Interviewer: The target is a PEGA domain-containing protein from unclassified Candidatus Rokubacteria, possibly a single domain of it: MAGYLRVVLRDAAGLDVPGGRILLDGDDHGATPDTIEATLGDHRLAVTCLDRTVEPESRHVYVVACRPENAPVKRFTAA

The starting antibody Fv, numbered sequentially along each chain, is: VH: EVQLQQSGPELVKPGASVKMSCKASGYTLNVNFDHWVKQKPGQGLEWIGYIVTRSGDTKYNEKFKGKATLTSDKSSSTAYMELSSLTSEDSAVYYCARFTPESYWGQGTLVTVSA VL: DIVMTQSPATLSVTPGDRVSLSCRASQSVFKRLHWYRQKSHESPRLLIKYVSELMSGIPSRFSGSGSGSDFTLSINSVEPEDVGVYYCQNRVGQTRTFGSGTKLEIK

Predicted starting complex, target first:
Amino acid sequence: MAGYLRVVLRDAAGLDVPGGRILLDGDDHGATPDTIEATLGDHRLAVTCLDRTVEPESRHVYVVACRPENAPVKRFTAA
Amino acid sequence: EVQLQQSGPELVKPGASVKMSCKASGYTLNVNFDHWVKQKPGQGLEWIGYIVTRSGDTKYNEKFKGKATLTSDKSSSTAYMELSSLTSEDSAVYYCARFTPESYWGQGTLVTVSA
Amino acid sequence: DIVMTQSPATLSVTPGDRVSLSCRASQSVFKRLHWYRQKSHESPRLLIKYVSELMSGIPSRFSGSGSGSDFTLSINSVEPEDVGVYYCQNRVGQTRTFGSGTKLEIK
Repeated sequence: MAGYLRVVLRDAAGLDVPGGRILLDGDDHGATPDTIEATLGDHRLAVTCLDRTVEPESRHVYVVACRPENAPVKRFTAA
Repeated sequence: EVQLQQSGPELVKPGASVKMSCKASGYTLNVNFDHWVKQKPGQGLEWIGYIVTRSGDTKYNEKFKGKATLTSDKSSSTAYMELSSLTSEDSAVYYCARFTPESYWGQGTLVTVSA
Repeated sequence: DIVMTQSPATLSVTPGDRVSLSCRASQSVFKRLHWYRQKSHESPRLLIKYVSELMSGIPSRFSGSGSGSDFTLSINSVEPEDVGVYYCQNRVGQTRTFGSGTKLEIK
């Protein structure tokens, strides 16, 4: 059974920020927002965004099996 | 365009340590994973680990724990790898690389361990 | 860890031949499979990303196919400049394992 993460990039006001790219263990997994498939266990998750500061720089996440619709949400903030 | 410039070749004695560098220049992202790869003469590519340049977070191939130590200097966009307790098995070309968004490789640092 | 197995180890061909290089993963890497070529005394060069996406500047005679755990790099008509060692790389999980390589030689 596979694991999933929902990854979002928002500004301080809570609005979605365009141009975010998802990095899972440094590999590009597409644009935010999205639900991505991940292998079970430990991962390092980050979001890149051109010309923006993104916090946190990265997150350690532990992936457990779930359905895509139940993916934990991981929020990043663009400044 | 990202460029990765590595330090020059090293001739070292068994039992010593060596520290090499990889300096990034050009366009970079807010987060960078700097990978290190070993290639012994005439052999394949062996992944050593990565360091996230700004935070210093690392991940190592278990084979290289205790052999390789990855560090970084965020102010100069430079990653470092130190190899300890050198033996002839450590004689290789060592590459730094970024695999995001595409692939950028340094020119390699040749390490020769000779008595 | 995901083990990447490449075959054949060496492939000796005549210019103009169509060739296929195999890469098999020990478990699914989905489409997170990339191909590199390394020429003598050079750093590896990315040829194909995500199984089949040809990088800018790479001749159209190169192509990639496959999914899951079984992948192929094809060269429609080999040129002498294609000599080198070809590596597949998985980018799933926390490690970045490479295949053992296929050496392409011209007879």

Designer: All the structures and binding effects here are computed rather than measured, so they may be mistaken.

Interviewer: The first variant has glutamate in place of VH Phe33 and tyrosine in place of VL Arg96. What happens?

Designer: It is far less likely to bind, by the model. Phe33, in CDR-H1, lies against the target's Leu23, Asp25, Gly26 and Arg44, while Arg96, in CDR-L3, hydrogen-bonds to the Asp25 backbone. The variant has no reliable pose. Adding negative charge and removing positive charge near an aspartate may both hurt, and we keep the starting baseline.

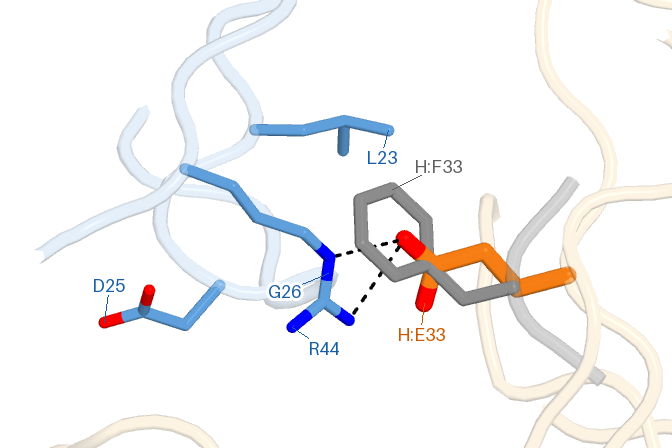
Glutamate in place of VH Phe33 near target Leu23, Asp25, Gly26 and Arg44, with the old side chain gray, the new one orange and target residues blue. These views use one predicted model apiece and draw its polar contacts as dashes; only those that persist from model to model count as bonds in the text.

Interviewer: What about phenylalanine in place of VH Asp57?

Designer: That is predicted to bind more tightly, and it becomes the baseline. This CDR-H2 aspartate forms a salt bridge with the target's Arg44, whereas phenylalanine simply rests against it. An aromatic face can cover arginine's flat, charged end, which may be worth more than an ion pair competing with water.

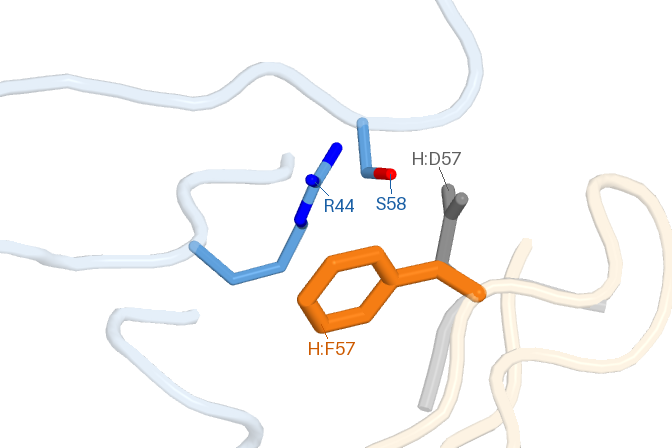
Phenylalanine in place of VH Asp57, with target Arg44 and Ser58.

Interviewer: And threonine in place of VH Tyr27, with arginine in place of VH Phe33?

Designer: By the model, binding becomes much less likely. Tyr27 normally touches the target's Leu50, but this variant cannot be placed with confidence, so there are no new contacts to read. Two aromatic rings go at once, and their effects can't be separated.

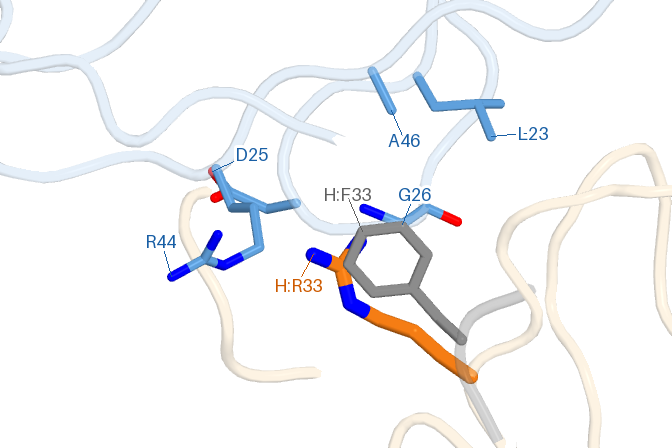
Arginine in place of VH Phe33, with target Leu23, Asp25, Gly26, Arg44 and Ala46.

Interviewer: Next is leucine in place of VH Val31, with glutamine in place of VH Phe33.

Designer: This too is far less likely to bind, by the model, and again no dependable pose emerges. In the baseline, Val31 sits against the target's Ala46 and Glu57, where leucine might be too large. Still, negative, positive and neutral polar replacements for Phe33 have now all accompanied large losses, which casts suspicion on losing that ring.

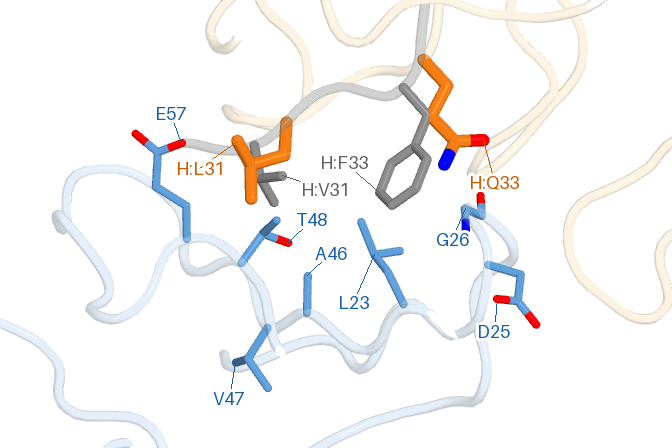
Glutamine in place of VH Phe33 and leucine in place of VH Val31, with target residues including Leu23, Gly26, Ala46 and Glu57.

Interviewer: How does phenylalanine in place of VH Tyr27 fare with arginine in place of VL Gly93?

Designer: Predicted binding is weaker. Phe27 loses steady contact with the target's Leu50. In CDR-L3, where glycine only grazes the target's Asp25, arginine reaches Gly41 and His43 and hydrogen-bonds to the Leu40 backbone. Those gains may not repay the lost contact or glycine's flexibility, and neither substitution is kept.

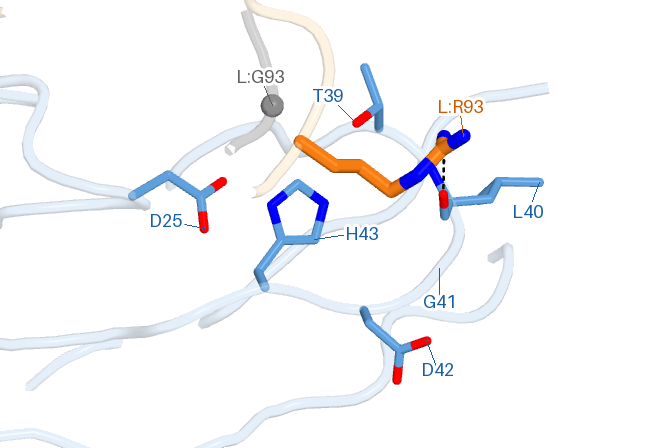
Arginine in place of VL Gly93, with target Asp25 and the stretch from Thr39 to His43.

Interviewer: What does histidine in place of VH Thr100 do?

Designer: Predicted binding is about the same. In this baseline the CDR-H3 threonine has no steady partner, while histidine meets the target's Leu23 and hydrogen-bonds to Asp28. VH Tyr50 also gains a hydrogen bond to target Asp25, but VL Phe30 leaves target Thr39. The changes may cancel, and threonine stays.

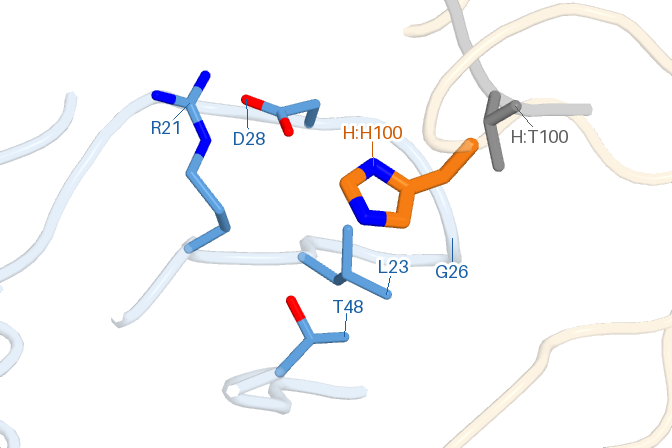
Histidine in place of VH Thr100, with target residues including Leu23, Gly26 and Asp28.

Interviewer: Take serine in place of VH Leu29 and leucine in place of VL Phe30.

Designer: The pair is about as likely to bind as the baseline, by the model, and isn't carried forward. Serine only brushes the target's Thr48, which Leu29 leans on. In CDR-L1, the contact at position 30 moves from target Thr39 to Glu37. Both positions seem to tolerate something smaller, unless their effects offset each other.

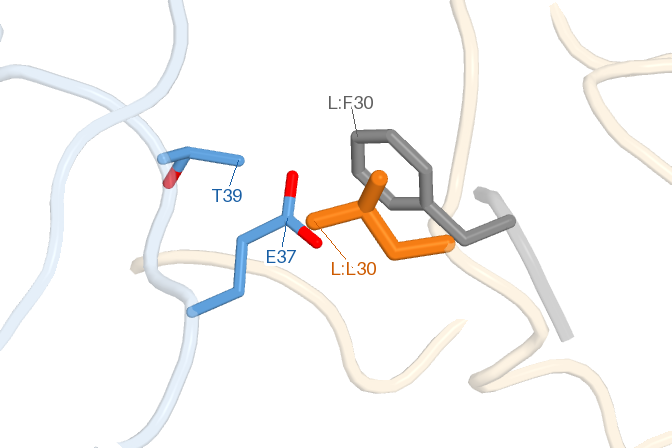
Leucine in place of VL Phe30, with target Glu37 and Thr39.

Interviewer: Now isoleucine in place of VH Val52, with alanine in place of VL Val92?

Designer: Together they are predicted to bind more tightly, and both enter the baseline. Val52 hardly reaches the target's Glu57 and Ser58, but the longer isoleucine joins the side chains around Arg44. Ala92, like valine, only skims target Thr39. Elsewhere, VL Phe30 gains target Ala2 and Ala38, and VL Tyr50 hydrogen-bonds to Asp27, though VH Arg54 loses a backbone hydrogen bond to Glu57. Better cover for Arg44 is a plausible reason, but either substitution could be responsible.

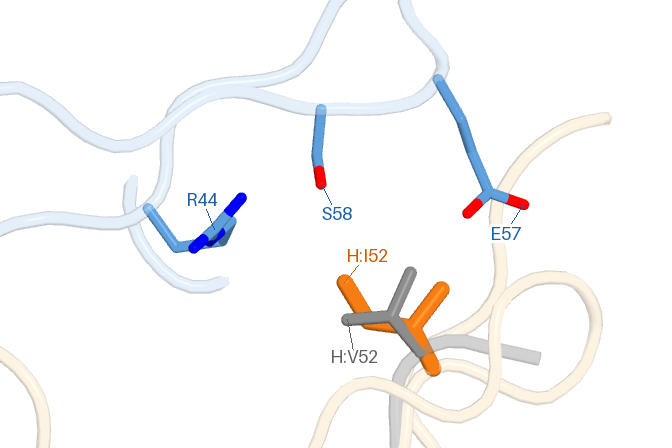
Isoleucine in place of VH Val52, with target Arg44, Glu57 and Ser58.

Interviewer: What about serine in place of VH Arg54?

Designer: The model sees essentially no change in binding, so the baseline stands. Arginine here lies against the target's Glu57 without a salt bridge. Serine hydrogen-bonds to that glutamate, while VH Ser55 loses its backbone bond to it. It looks like an even trade, suggesting this position needs no positive charge.

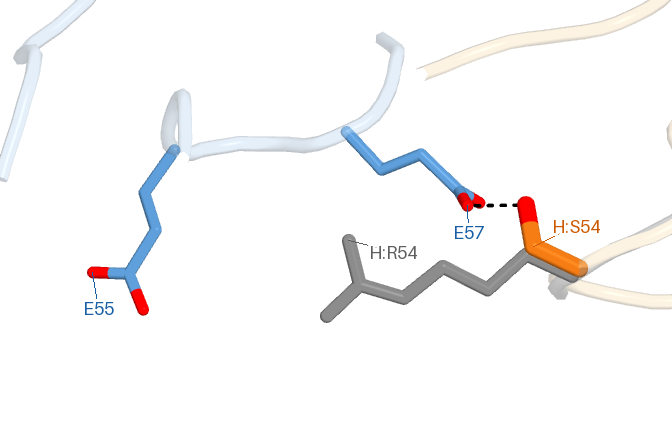
Serine in place of VH Arg54, with target Glu55 and Glu57.

Interviewer: Then comes proline in place of VH Ile52, with phenylalanine in place of VL Tyr50.

Designer: That variant is predicted to bind much more weakly. Proline gives up the target's Arg44 and scarcely touches Glu57. Phenylalanine, lacking the hydroxyl, loses this CDR-L2 tyrosine's hydrogen bonds to target Asp27 and the Asp28 backbone. CDR-H1 contacts also rearrange, with VH Asn30 losing target Thr48 and Cys49. Proline may distort CDR-H2, though the pairing leaves the cause open.

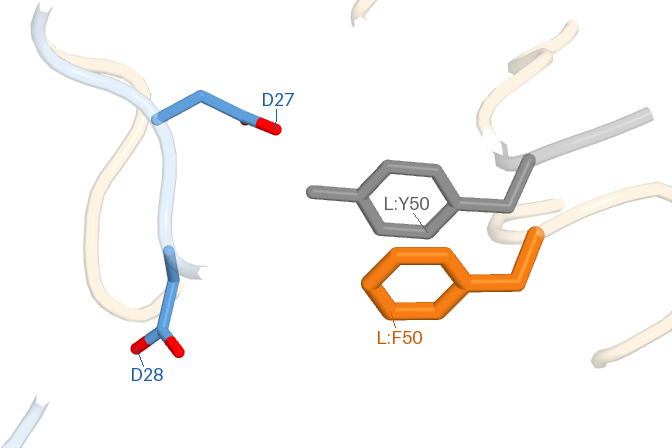
Phenylalanine in place of VL Tyr50, with target Asp27 and Asp28.

Interviewer: And tryptophan in place of VH Phe57, with lysine in place of VL Tyr50?

Designer: Predicted binding holds level, and neither is kept. Tryptophan covers the target's Arg44 as phenylalanine does. Lysine finds no lasting contact, even with the target's Asp27 and Asp28 nearby. Unless tryptophan is compensating, Tyr50's hydrogen bonds are dispensable, which points toward proline in the previous variant.

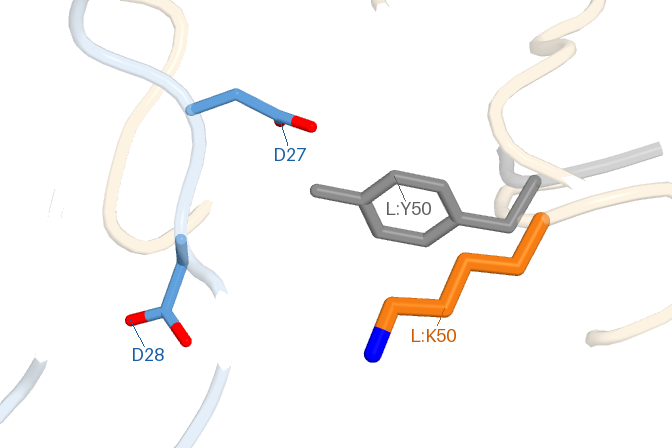
Lysine in place of VL Tyr50, with target Asp27 and Asp28.

Interviewer: What happens with tyrosine in place of VL Arg96 by itself?

Designer: It is less likely to bind, by the model. Both side chains touch the target's Asp25 and hydrogen-bond to the backbone of Leu24 and Asp25, so the local contacts don't explain it. Elsewhere, VL Tyr50 loses target Asp27 and VL Gln94 changes partners. My inference is that arginine's charge suits this acidic stretch, and it stays.

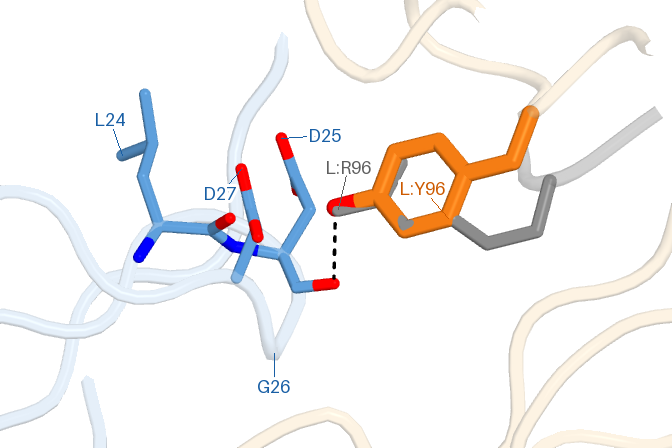
Tyrosine in place of VL Arg96, with target Leu24, Asp25, Gly26 and Asp27.

Interviewer: Suppose serine in place of VH Arg54 is combined with leucine in place of VL Phe30.

Designer: The combination is predicted to bind more tightly and becomes the baseline. Ser54 again hydrogen-bonds to the target's Glu57. Leu30 keeps target Glu37 and Thr39 but releases Ala2 and Ala38. VL Arg32 gains a hydrogen bond to the Glu37 backbone and VH Thr100 settles on Gly26, while VH Leu29 and Val31 shed contacts. Serine alone was neutral, so leucine seems to help in this setting, perhaps by letting its neighbors seat better. Its earlier pairing brought no gain, so context matters.

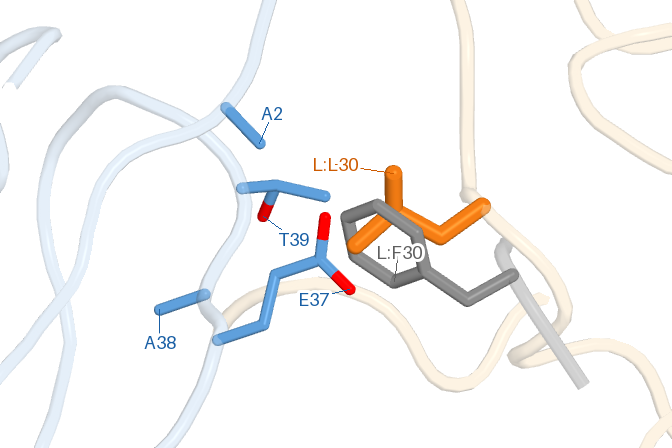
Leucine in place of VL Phe30, with target Ala2, Glu37, Ala38 and Thr39.

Interviewer: What if aspartate goes back in place of VH Phe57?

Designer: Binding is predicted to weaken. The salt bridge to the target's Arg44 returns, but VL Gln94 loses that arginine and VH Ser55 loses a hydrogen bond to target Glu57. The ring has now outperformed the opposite charge in two backgrounds, and we keep it.

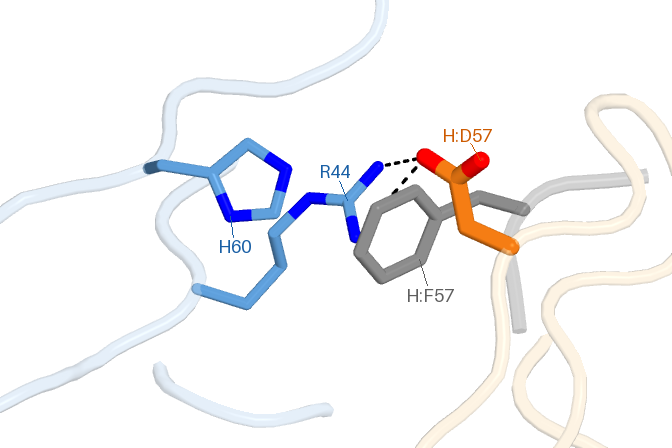
Aspartate in place of VH Phe57, with target Arg44 and His60.

Interviewer: And leucine in place of VH Phe33, alone?

Designer: The prediction is for much weaker binding. Phenylalanine spans the target's Asp25, Gly26 and Arg44, whereas leucine holds only Gly26. The pose shifts, with VH Ile52 losing target Arg44 and VH Ser54 losing Glu57. Being hydrophobic apparently isn't enough: the broad, flat ring seems to position the surrounding interface.

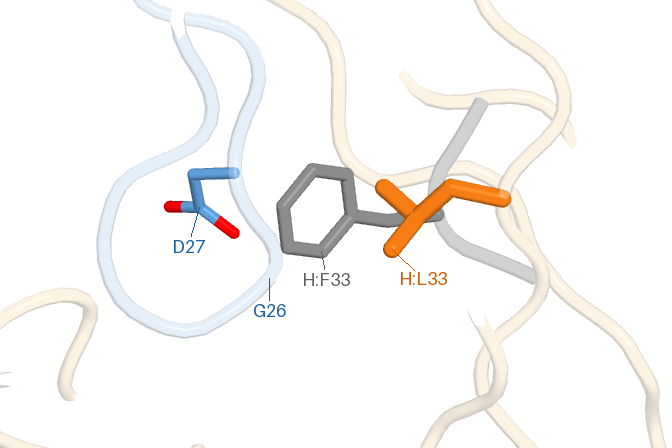
Leucine in place of VH Phe33, with target Gly26 and Asp27 and the old binder laid onto the new pose.

Interviewer: How about histidine in place of VH Thr100, with serine in place of VH Glu102?

Designer: By the model, this is less likely to bind. Threonine now rests on the target's Gly26 and hydrogen-bonds to its backbone, and histidine swaps that for contact with Leu23 and Asp28. Neither residue at 102 steadily touches the target. Histidine was neutral when threonine had no steady partner, so it may now have more to lose, though serine could act indirectly.

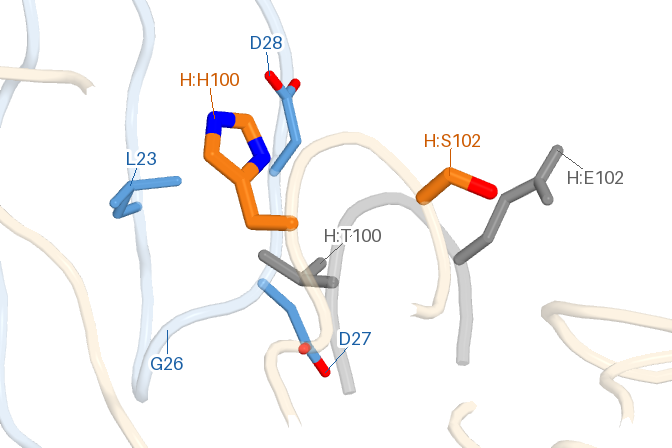
Histidine in place of VH Thr100 and serine in place of VH Glu102, with target Leu23, Gly26, Asp27 and Asp28.

Interviewer: Consider asparagine in place of VH Pro101, with glutamine in place of VL Gly93.

Designer: Predicted binding barely moves, and neither is adopted. Proline has no stable contact, and asparagine merely grazes the target's Asp28. Glutamine, like glycine, only skims target Asp25 and Thr39. VL Ala92 gains a backbone hydrogen bond to Thr39 while VH Thr100 loses its packing on Gly26. Both substituted positions appear peripheral.

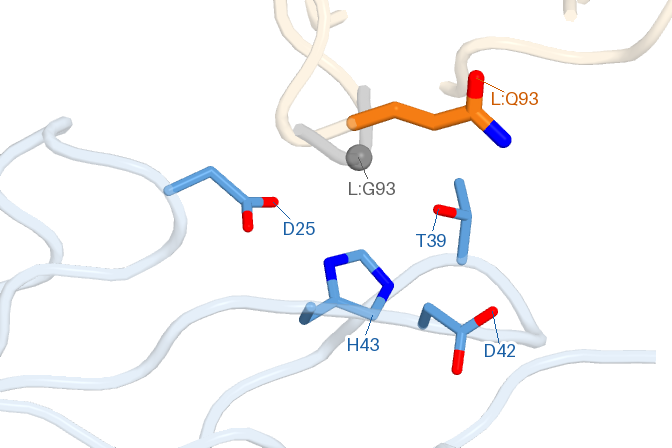
Glutamine in place of VL Gly93, with target Asp25, Thr39, Asp42 and His43.

Interviewer: What about leucine in place of VH Phe33, with tyrosine in place of VL Arg91?

Designer: It is predicted to bind far more weakly. Leucine touches the target's Leu23 and Gly26 but misses Asp25 and Arg44, and VH Ile52 and VL Gln94 also lose Arg44. Tyrosine removes Arg91's salt bridge to target Asp27. Since leucine alone causes a large loss, the value of that bridge remains uncertain.

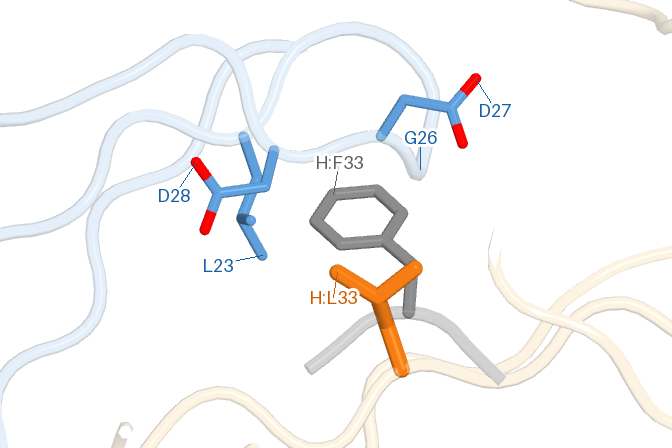
Leucine in place of VH Phe33, with target Leu23, Gly26, Asp27 and Asp28 and the old binder laid onto the new pose.

Interviewer: Which design comes out best overall?

Designer: The baseline carrying VH Ile52, Ser54 and Phe57 with VL Leu30 and Ala92. It is far more likely to bind than the starting antibody, by the model, and its interface is predicted with confidence: VH: EVQLQQSGPELVKPGASVKMSCKASGYTLNVNFDHWVKQKPGQGLEWIGYIITSSGFTKYNEKFKGKATLTSDKSSSTAYMELSSLTSEDSAVYYCARFTPESYWGQGTLVTVSA VL: DIVMTQSPATLSVTPGDRVSLSCRASQSVLKRLHWYRQKSHESPRLLIKYVSELMSGIPSRFSGSGSGSDFTLSINSVEPEDVGVYYCQNRAGQTRTFGSGTKLEIK

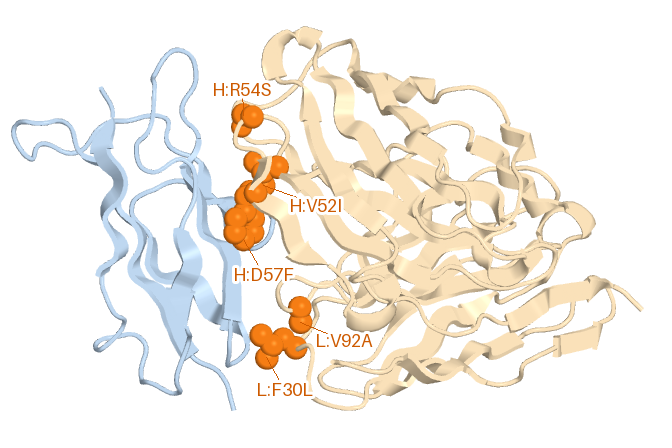
The whole final complex, with the target pale blue, the binder pale orange and the side chains that differ from the start as orange spheres.

Interviewer: So what does this target want from a binder?

Designer: Above all, the predictions favor phenylalanine at VH 33, lying across the target's Asp25, Gly26 and Arg44. They also favor covering Arg44 with an aromatic ring at VH 57, joined in the best design by isoleucine at VH 52.

At the target's acidic Asp25 and Asp27, they favor arginine at VL 96, which ends up bonding to the Asp25 backbone and forming a salt bridge with Asp27. VL Arg91 pairs with Asp27 too, though its contribution isn't isolated.

Around that core, the preferred design uses small hydroxyl side chains: VH Ser54 and Ser55 for target Glu57, and VH Thr100 for the Gly26 backbone. VL Leu30 and Ala92 lie against target Thr39.

The predictions argue against replacing VH Phe33, even with leucine, against aspartate at VH 57 and tyrosine at VL 96, and less certainly against proline at VH 52. An added salt bridge or hydrogen bond is not enough by itself to improve predicted binding here.